Redesigning a nanobody against holo-[acyl-carrier-protein] synthase

Our target is holo-[acyl-carrier-protein] synthase from Bacillales: MIKGIGLDMIDLERVKQVVEKNPRFIERVLTEKEIKQFEKYEGNRKIEFLAGRFAAKEAYAKANGTGFGKHLSFTDVEILQVEDGRPHVTLPVKSGENVFVSITHTARSAAAQVIIEI

Our starting nanobody, numbered sequentially along the chain, is: QVQLVETGGGLVQPGGSLRLSCTASGFTFSNYAMNWVRQAPGKGLEWLSGITDKDGRTYYADSVKGRFTISRDNAKNTLYLQMNSLQPDDTAVYFCARENPYNPLEPFDYWGQGTQVTVSS

Modelled complex:
């Protein structure tokens, strides 16, 4: 049974501008393990990765029905690439829930969808 | 209502030092990361430094690293910026800014009015 569905899209230029103005943005959005993956990319691929993870985490918060706030932060949600390159939601772990994510981008935008199944 | 008031600006000679203060009211100061941002004449905003609420970890822009020191006193609801080795290109209006805790894309939700720092002979 589907508990919730979330979708989010963000402009890459918006993310680039925020990172340039406040590099703490990266630490606020990404977990330590995600930062390790992020650091393997160069140039615009870093912005694509960061924007994709931001959109996916926003989509998670929408699917979860809570949004972000005191009880859920961006770093409480973790999305890691597995060996085949697909993103996988590794945090949070909630008994009885299956979480699915898909992330895509164009030259200008990143988008993500999350489905939470119970 | 949230209020941030900067003080300590002024005129200083090159190589000199100033200490800026930002007094906060209308919110629980210790629950928010705080930042310093400046705007030089005719220029855009430049983030300088931040300090976290949880563990007091500090962050600096490369342009000020080693010269500026951010600190906070939660008992006094006050944020500080110690500025050493000031040069003419440090001339700017200096703002205290509160981190937006929920939206990383809008990193600062409240700002002070700013205090002028002028570095000149």
């Amino acid at each position: 049974m589907i508990k919730g569905i979330g979708l989010d899209m963000i402009d890459l230029e918006r993310v680039k501008q925020v990172v340039e103005k406040n590099p703490r943005f990266i630490e606020r959005v990404l977990t330590e393990k995600e930062i390790k993956q992020f650091e393997k990319y160069e140039g615009n691929r870093k912005i694509e990765f960061l924007a994709g993870r931001f959109a996916a985490k926003e989509a998670y918060a929408k699917a979860n029905g809570t949004g972000f706030g005191k009880h859920l932060s961006f770093t409480d949600v973790e999305i890691l690439q597995v060996e085949d390159g697909r993103p996988h939601v590794t945090l949070p772990v909630k008994s009885g829930e299956n979480v699915f994510v898909s992330i895509t981008h164009t030259a200008r935008s990143a988008a993500a969808q999350v489905i939470i199944e119970i | 209502q949230v209020q941030l008031v900067e003080t300590g600006g002024g005129l200083v000679q090159p190589g000199g030092s100033l200490r800026l203060s930002c007094t906060a009211s209308g919110f629980t100061f210790s629950n928010y990361a705080m930042n310093w941002v400046r705007q030089a004449p005719g220029k855009g905003l430049e983030w300088l430094s931040g300090i976290t609420d949880k563990d007091g970890r500090t962050y600096y822009a490369d342009s000020v690293k080693g010269r500026f020191t951010i600190s906070r006193d939660n008992a006094k609801n006050t944020l500080y910026l110690q500025m050493n080795s000031l040069q003419p290109d440090d001339t700017a209006v200096y703002f205290c800014a509160r981190e937006n805790p929920y939206n990383p894309l809008e990193p600062f939700d409240y700002w002070g009015q700013g205090t002028q720092v002028t570095v000149s002979s």

None of these binders has been made or tested, so every structure and binding effect is a prediction.

We begin with E99W+P104Y, in the binder's CDR3 loop. E99 forms salt bridges with target R24 and R28, while P104 rests against target F25, R28, V29, F54 and F74. Swapped into the starting design, the pair is predicted to impair binding severely. No reliable pose emerges. Lost charge pairing and added bulk are both plausible causes. The starting design remains our parent, the best design so far.

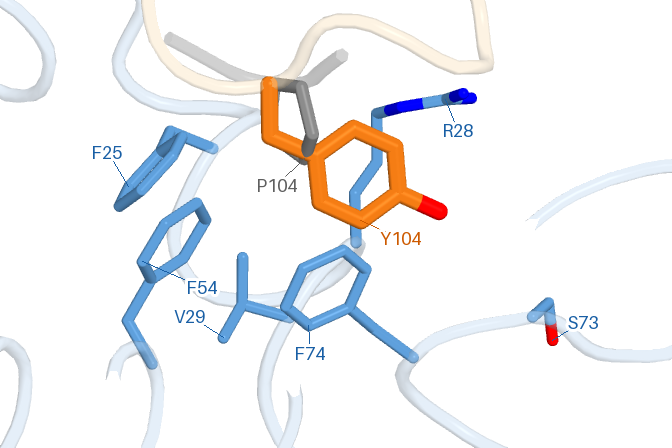
P104Y near target F25, R28, V29, F54 and F74, with the old side chain gray, the new one orange and target residues blue. The close-ups each come from a single predicted structure, whose polar contacts are dashed; the description keeps to bonds found in a majority of the models.

The next step is N103D+P107N. Both binder residues graze target R28, and P107 also grazes target N22. The predicted outcome is a loss of binding. The new side chains stay peripheral, and the contacts offer no clear explanation.

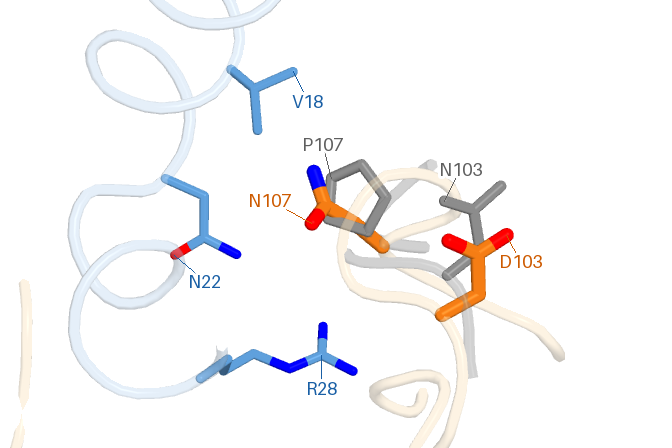
N103D+P107N beside target V18, N22 and R28.

Now consider P101A+F108Y, again in CDR3. P101 lightly touches target R28, and F108 does the same with target N22. In the model, this pair appears to boost binding, and it becomes the parent. A101 stays marginal, but Y108 lies against target N22 and hydrogen-bonds to it and to the backbone of target K21. Binder N35 and W47 also engage N22. The added hydroxyl probably helps, though this step cannot separate the two replacements.

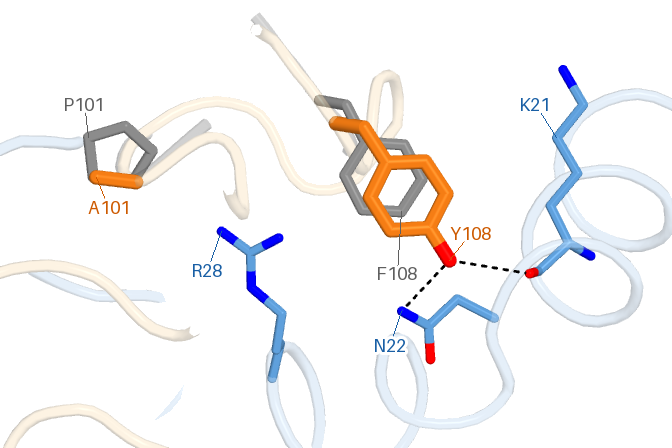
P101A+F108Y beside target K21, N22 and R28.

Next comes Y59S+N103S. Y59, in CDR2, leans on and hydrogen-bonds to target E27, while N103 skims target R28. Predicted affinity is about unchanged, so the parent stays. S59 gives up E27, while binder P107 and Y108 gain contact with target N22 and K21, respectively. Either the tyrosine's bond is dispensable or those gains offset it.

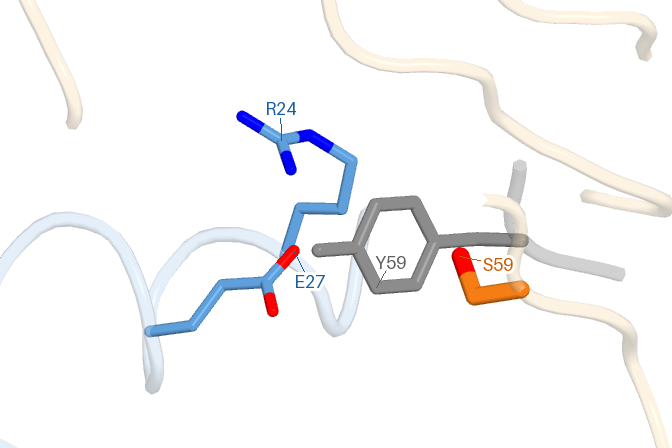
Y59S beside target R24 and E27.

With R57K+Y108D, we change two loops. R57 forms a salt bridge with target E27, close to the like charge of target R24, and Y108 holds target K21 and N22. This variant is a weaker predicted binder than the parent. K57 hardly reaches E27, D108 has no stable contact, and binder N35 loses its bond to N22. Losses at either site could be responsible.

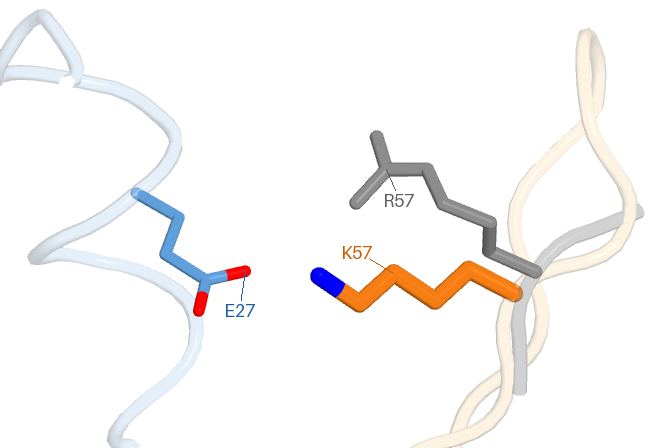
R57K beside target E27.

Then we have A101I+Y108R. A101 only brushes target R28, whereas Y108 bonds to target K21 and N22. Placed in the parent, these replacements sharply impair computed binding. R108 keeps a hydrogen bond to N22 but loses the ring's packing and the K21 bond, and binder N35 and W47 let go of N22. I101 adds no firm contact. One hydrogen bond may be a poor substitute for tyrosine, or the branched isoleucine may disturb the loop.

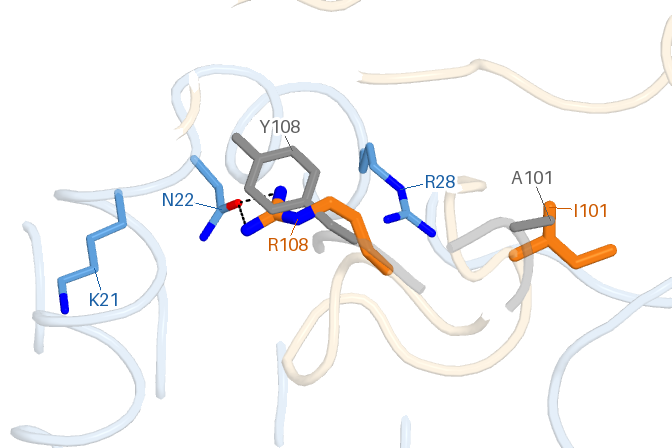
A101I+Y108R beside target K21, N22 and R28.

Our next step is N35Q+N100R. N35, in CDR1, hydrogen-bonds to target N22, and N100 has a backbone hydrogen bond with target R28. The result is a loss of modelled binding. The backbone bond survives, but Q35 only grazes target R24, and binder Y108 loses its bond to target K21. Glutamine may be too long here, and arginine may be unwelcome beside a positive patch.

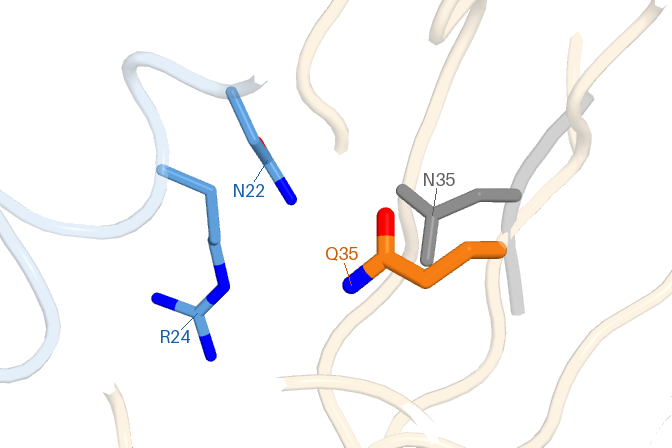
N35Q beside target N22 and R24.

D53G+A101P changes a CDR2 residue with no lasting target contact and restores proline where alanine skims target R28. By prediction, it appears to compromise binding. Neither position changes its own contacts, yet binder N35 loses its bond to target N22, and binder Y108 its bond to target K21. That suggests an indirect effect on loop shape, which either glycine or proline could cause.

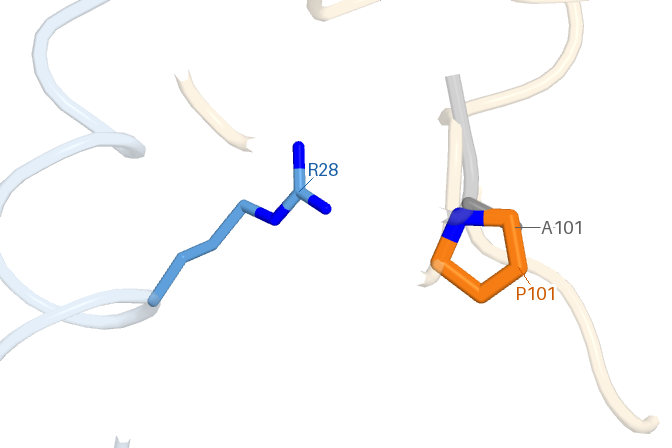
A101P beside target R28.

Now take E99Q+P104K. In this parent, E99 pairs with target R24 and R28, and P104 sits against target F25, V29 and F74. Predicted affinity is greatly reduced. There is no dependable pose to inspect, but neutralizing the acid and bringing a charge into a hydrophobic patch could each be costly.

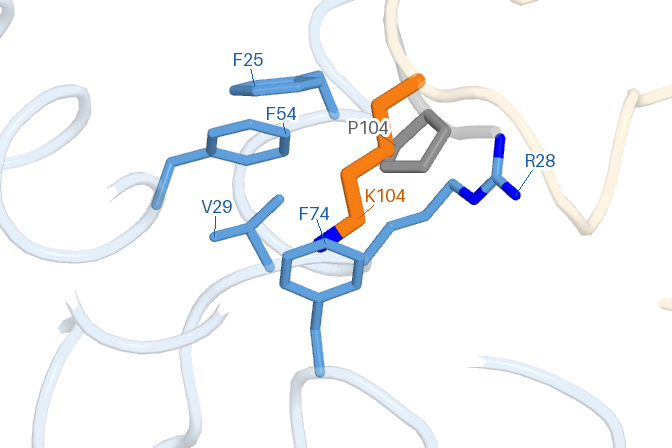
P104K, laid onto the parent's pose, near target F25, R28, V29, F54 and F74.

R57L+E99G replaces the binder's partner for target E27 and its partner for target R24 and R28. The variant is expected to be a far weaker binder. Neither new residue holds a steady contact, and binder Y59 also loses E27. Since binder P104 is retained this time, the missing salt bridges are a likely cause.

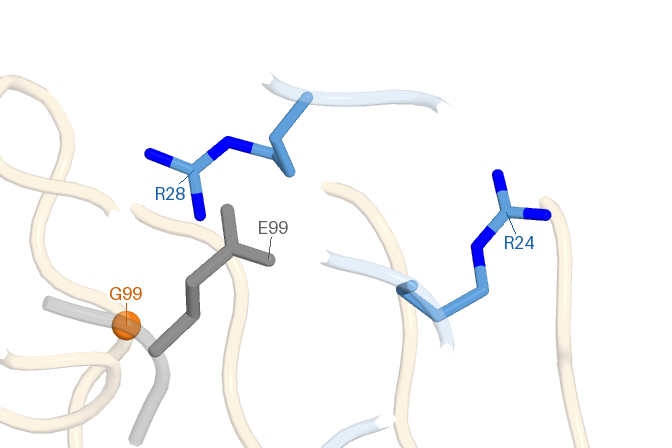
E99G beside target R24 and R28.

We move to Y59P+L105E. Y59 bonds to target E27, and L105 nestles among target I10, R14, F25 and F54. Introduced into the parent, the pair impairs predicted binding. P59 now contacts target R24. E105 keeps F54 and makes a backbone hydrogen bond with R14, but sits near target E58. Charge repulsion and lost hydrophobic packing probably hurt, and the proline may contribute.

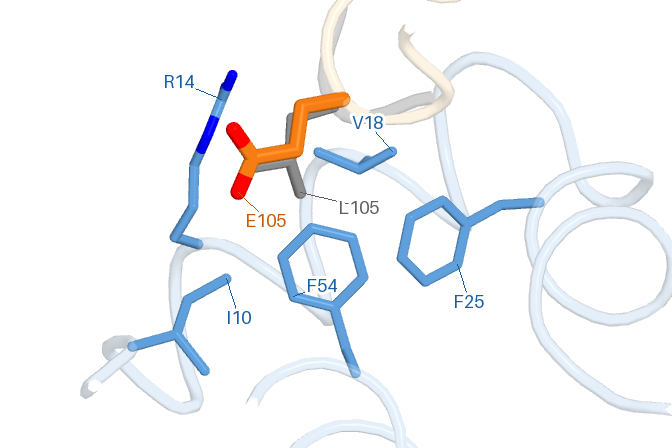
L105E among target I10, R14, V18, F25 and F54.

Next is E99Y+P104Y, replacing the acid that bridges target R24 and R28 and the proline against target F25, V29 and F74. The computed outcome is a large loss of binding. The model finds no trustworthy pose. Both steps with Y104 also remove E99, so we cannot judge that tyrosine alone.

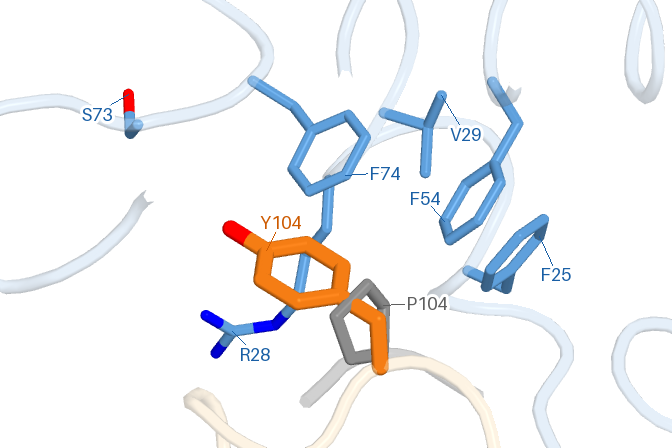
P104Y near target F25, R28, V29, F54 and F74.

Consider A33V+Y102F. A33, in CDR1, has no regular target contact, and Y102 lies against target G69. In the prediction, the pair appears to boost binding, and we carry it forward as the parent. V33 now meets target R24, while F102 leaves G69 and only brushes target R28. Binder P104 loses target V29. Valine may supply useful packing along the arginine's side chain, although its effect is not isolated.

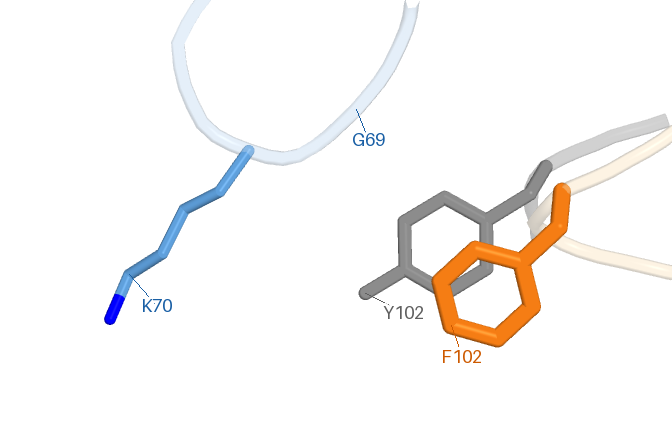
Y102F beside target G69 and K70.

Then comes A101D+L105I. A101 grazes target R28, and L105 contacts target I10, R14, F25 and F54. Modelled affinity is reduced. I105 keeps those partners and adds target V18, but D101 forms no salt bridge with R28. Target N22 gains a bond to binder E99 while losing binder N35 and W47. That rearrangement may be the cost, and either replacement could cause it.

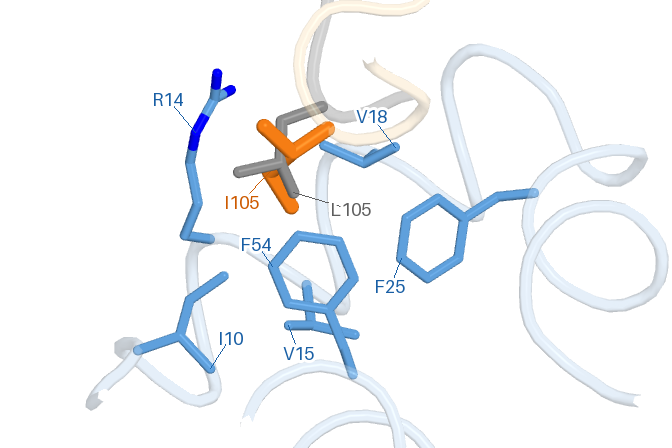
L105I among target I10, R14, V18, F25 and F54.

In Y59H+E99D, we alter the tyrosine bonded to target E27 and the glutamate paired with target R24 and R28. This variant is a much weaker predicted binder than the parent. H59 still bonds to E27, but D99 pairs only with R28, and binder N35 loses target N22. Since position 59 accepts serine in an earlier pair, the shorter acid is the likelier cause. Reach seems to matter as well as charge.

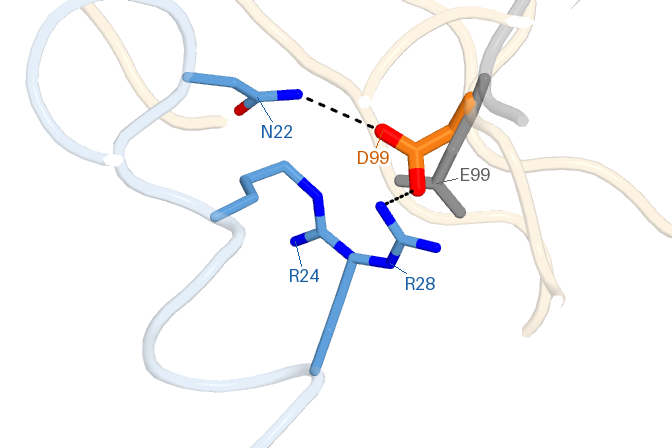
E99D beside target N22, R24 and R28.

Now we take P104L, where the parent's proline touches target F25 and F74. Swapped into the parent, it is predicted to boost binding, and we keep it. L104 holds both aromatic partners and adds target R28. Here the gain belongs to one replacement, probably because leucine fills this largely hydrophobic patch more fully.

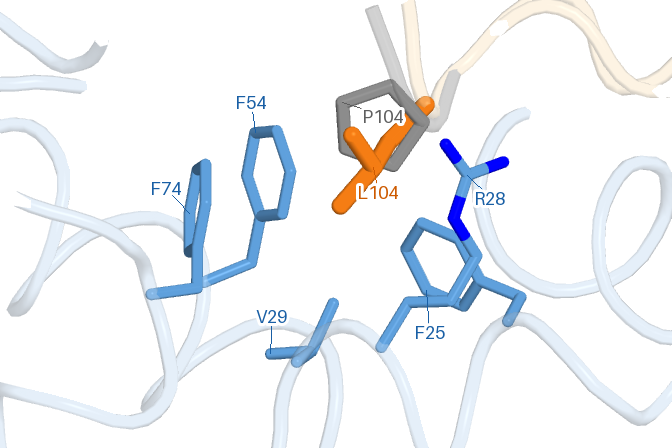
P104L near target F25, R28, V29, F54 and F74.

Our best design therefore carries A33V+P101A+Y102F+P104L+F108Y and is predicted to bind far better than the start, with a confidently modelled interface: QVQLVETGGGLVQPGGSLRLSCTASGFTFSNYVMNWVRQAPGKGLEWLSGITDKDGRTYYADSVKGRFTISRDNAKNTLYLQMNSLQPDDTAVYFCARENAFNLLEPYDYWGQGTQVTVSS

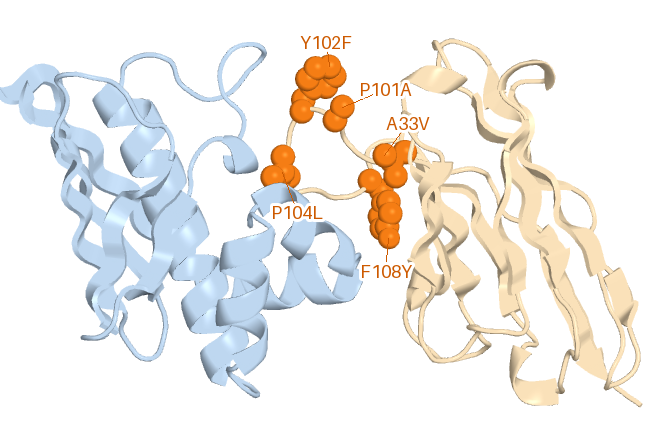
The final complex, with the target pale blue, the binder pale orange and side chains that differ from the start as orange spheres.

So what does this target want? The predictions favor glutamate at binder position 99, long enough to pair with both target R24 and R28. They favor leucines at 104 and 105, covering the hydrophobic surface around target F25, F54 and F74, and tyrosine at 108, which bonds to target K21 and joins binder N35 and W47 around target N22. Binder R57 and E106 supply further salt bridges, to target E27 and R14. Valine at 33, alanine at 101 and phenylalanine at 102 belong to favored pairs, though only L104 is assessed alone.

The predictions argue against removing or shortening the binder's E99, placing charges at 104, 105 or 108, and disturbing the contacts around target N22, with the caution that each warning rests on paired replacements.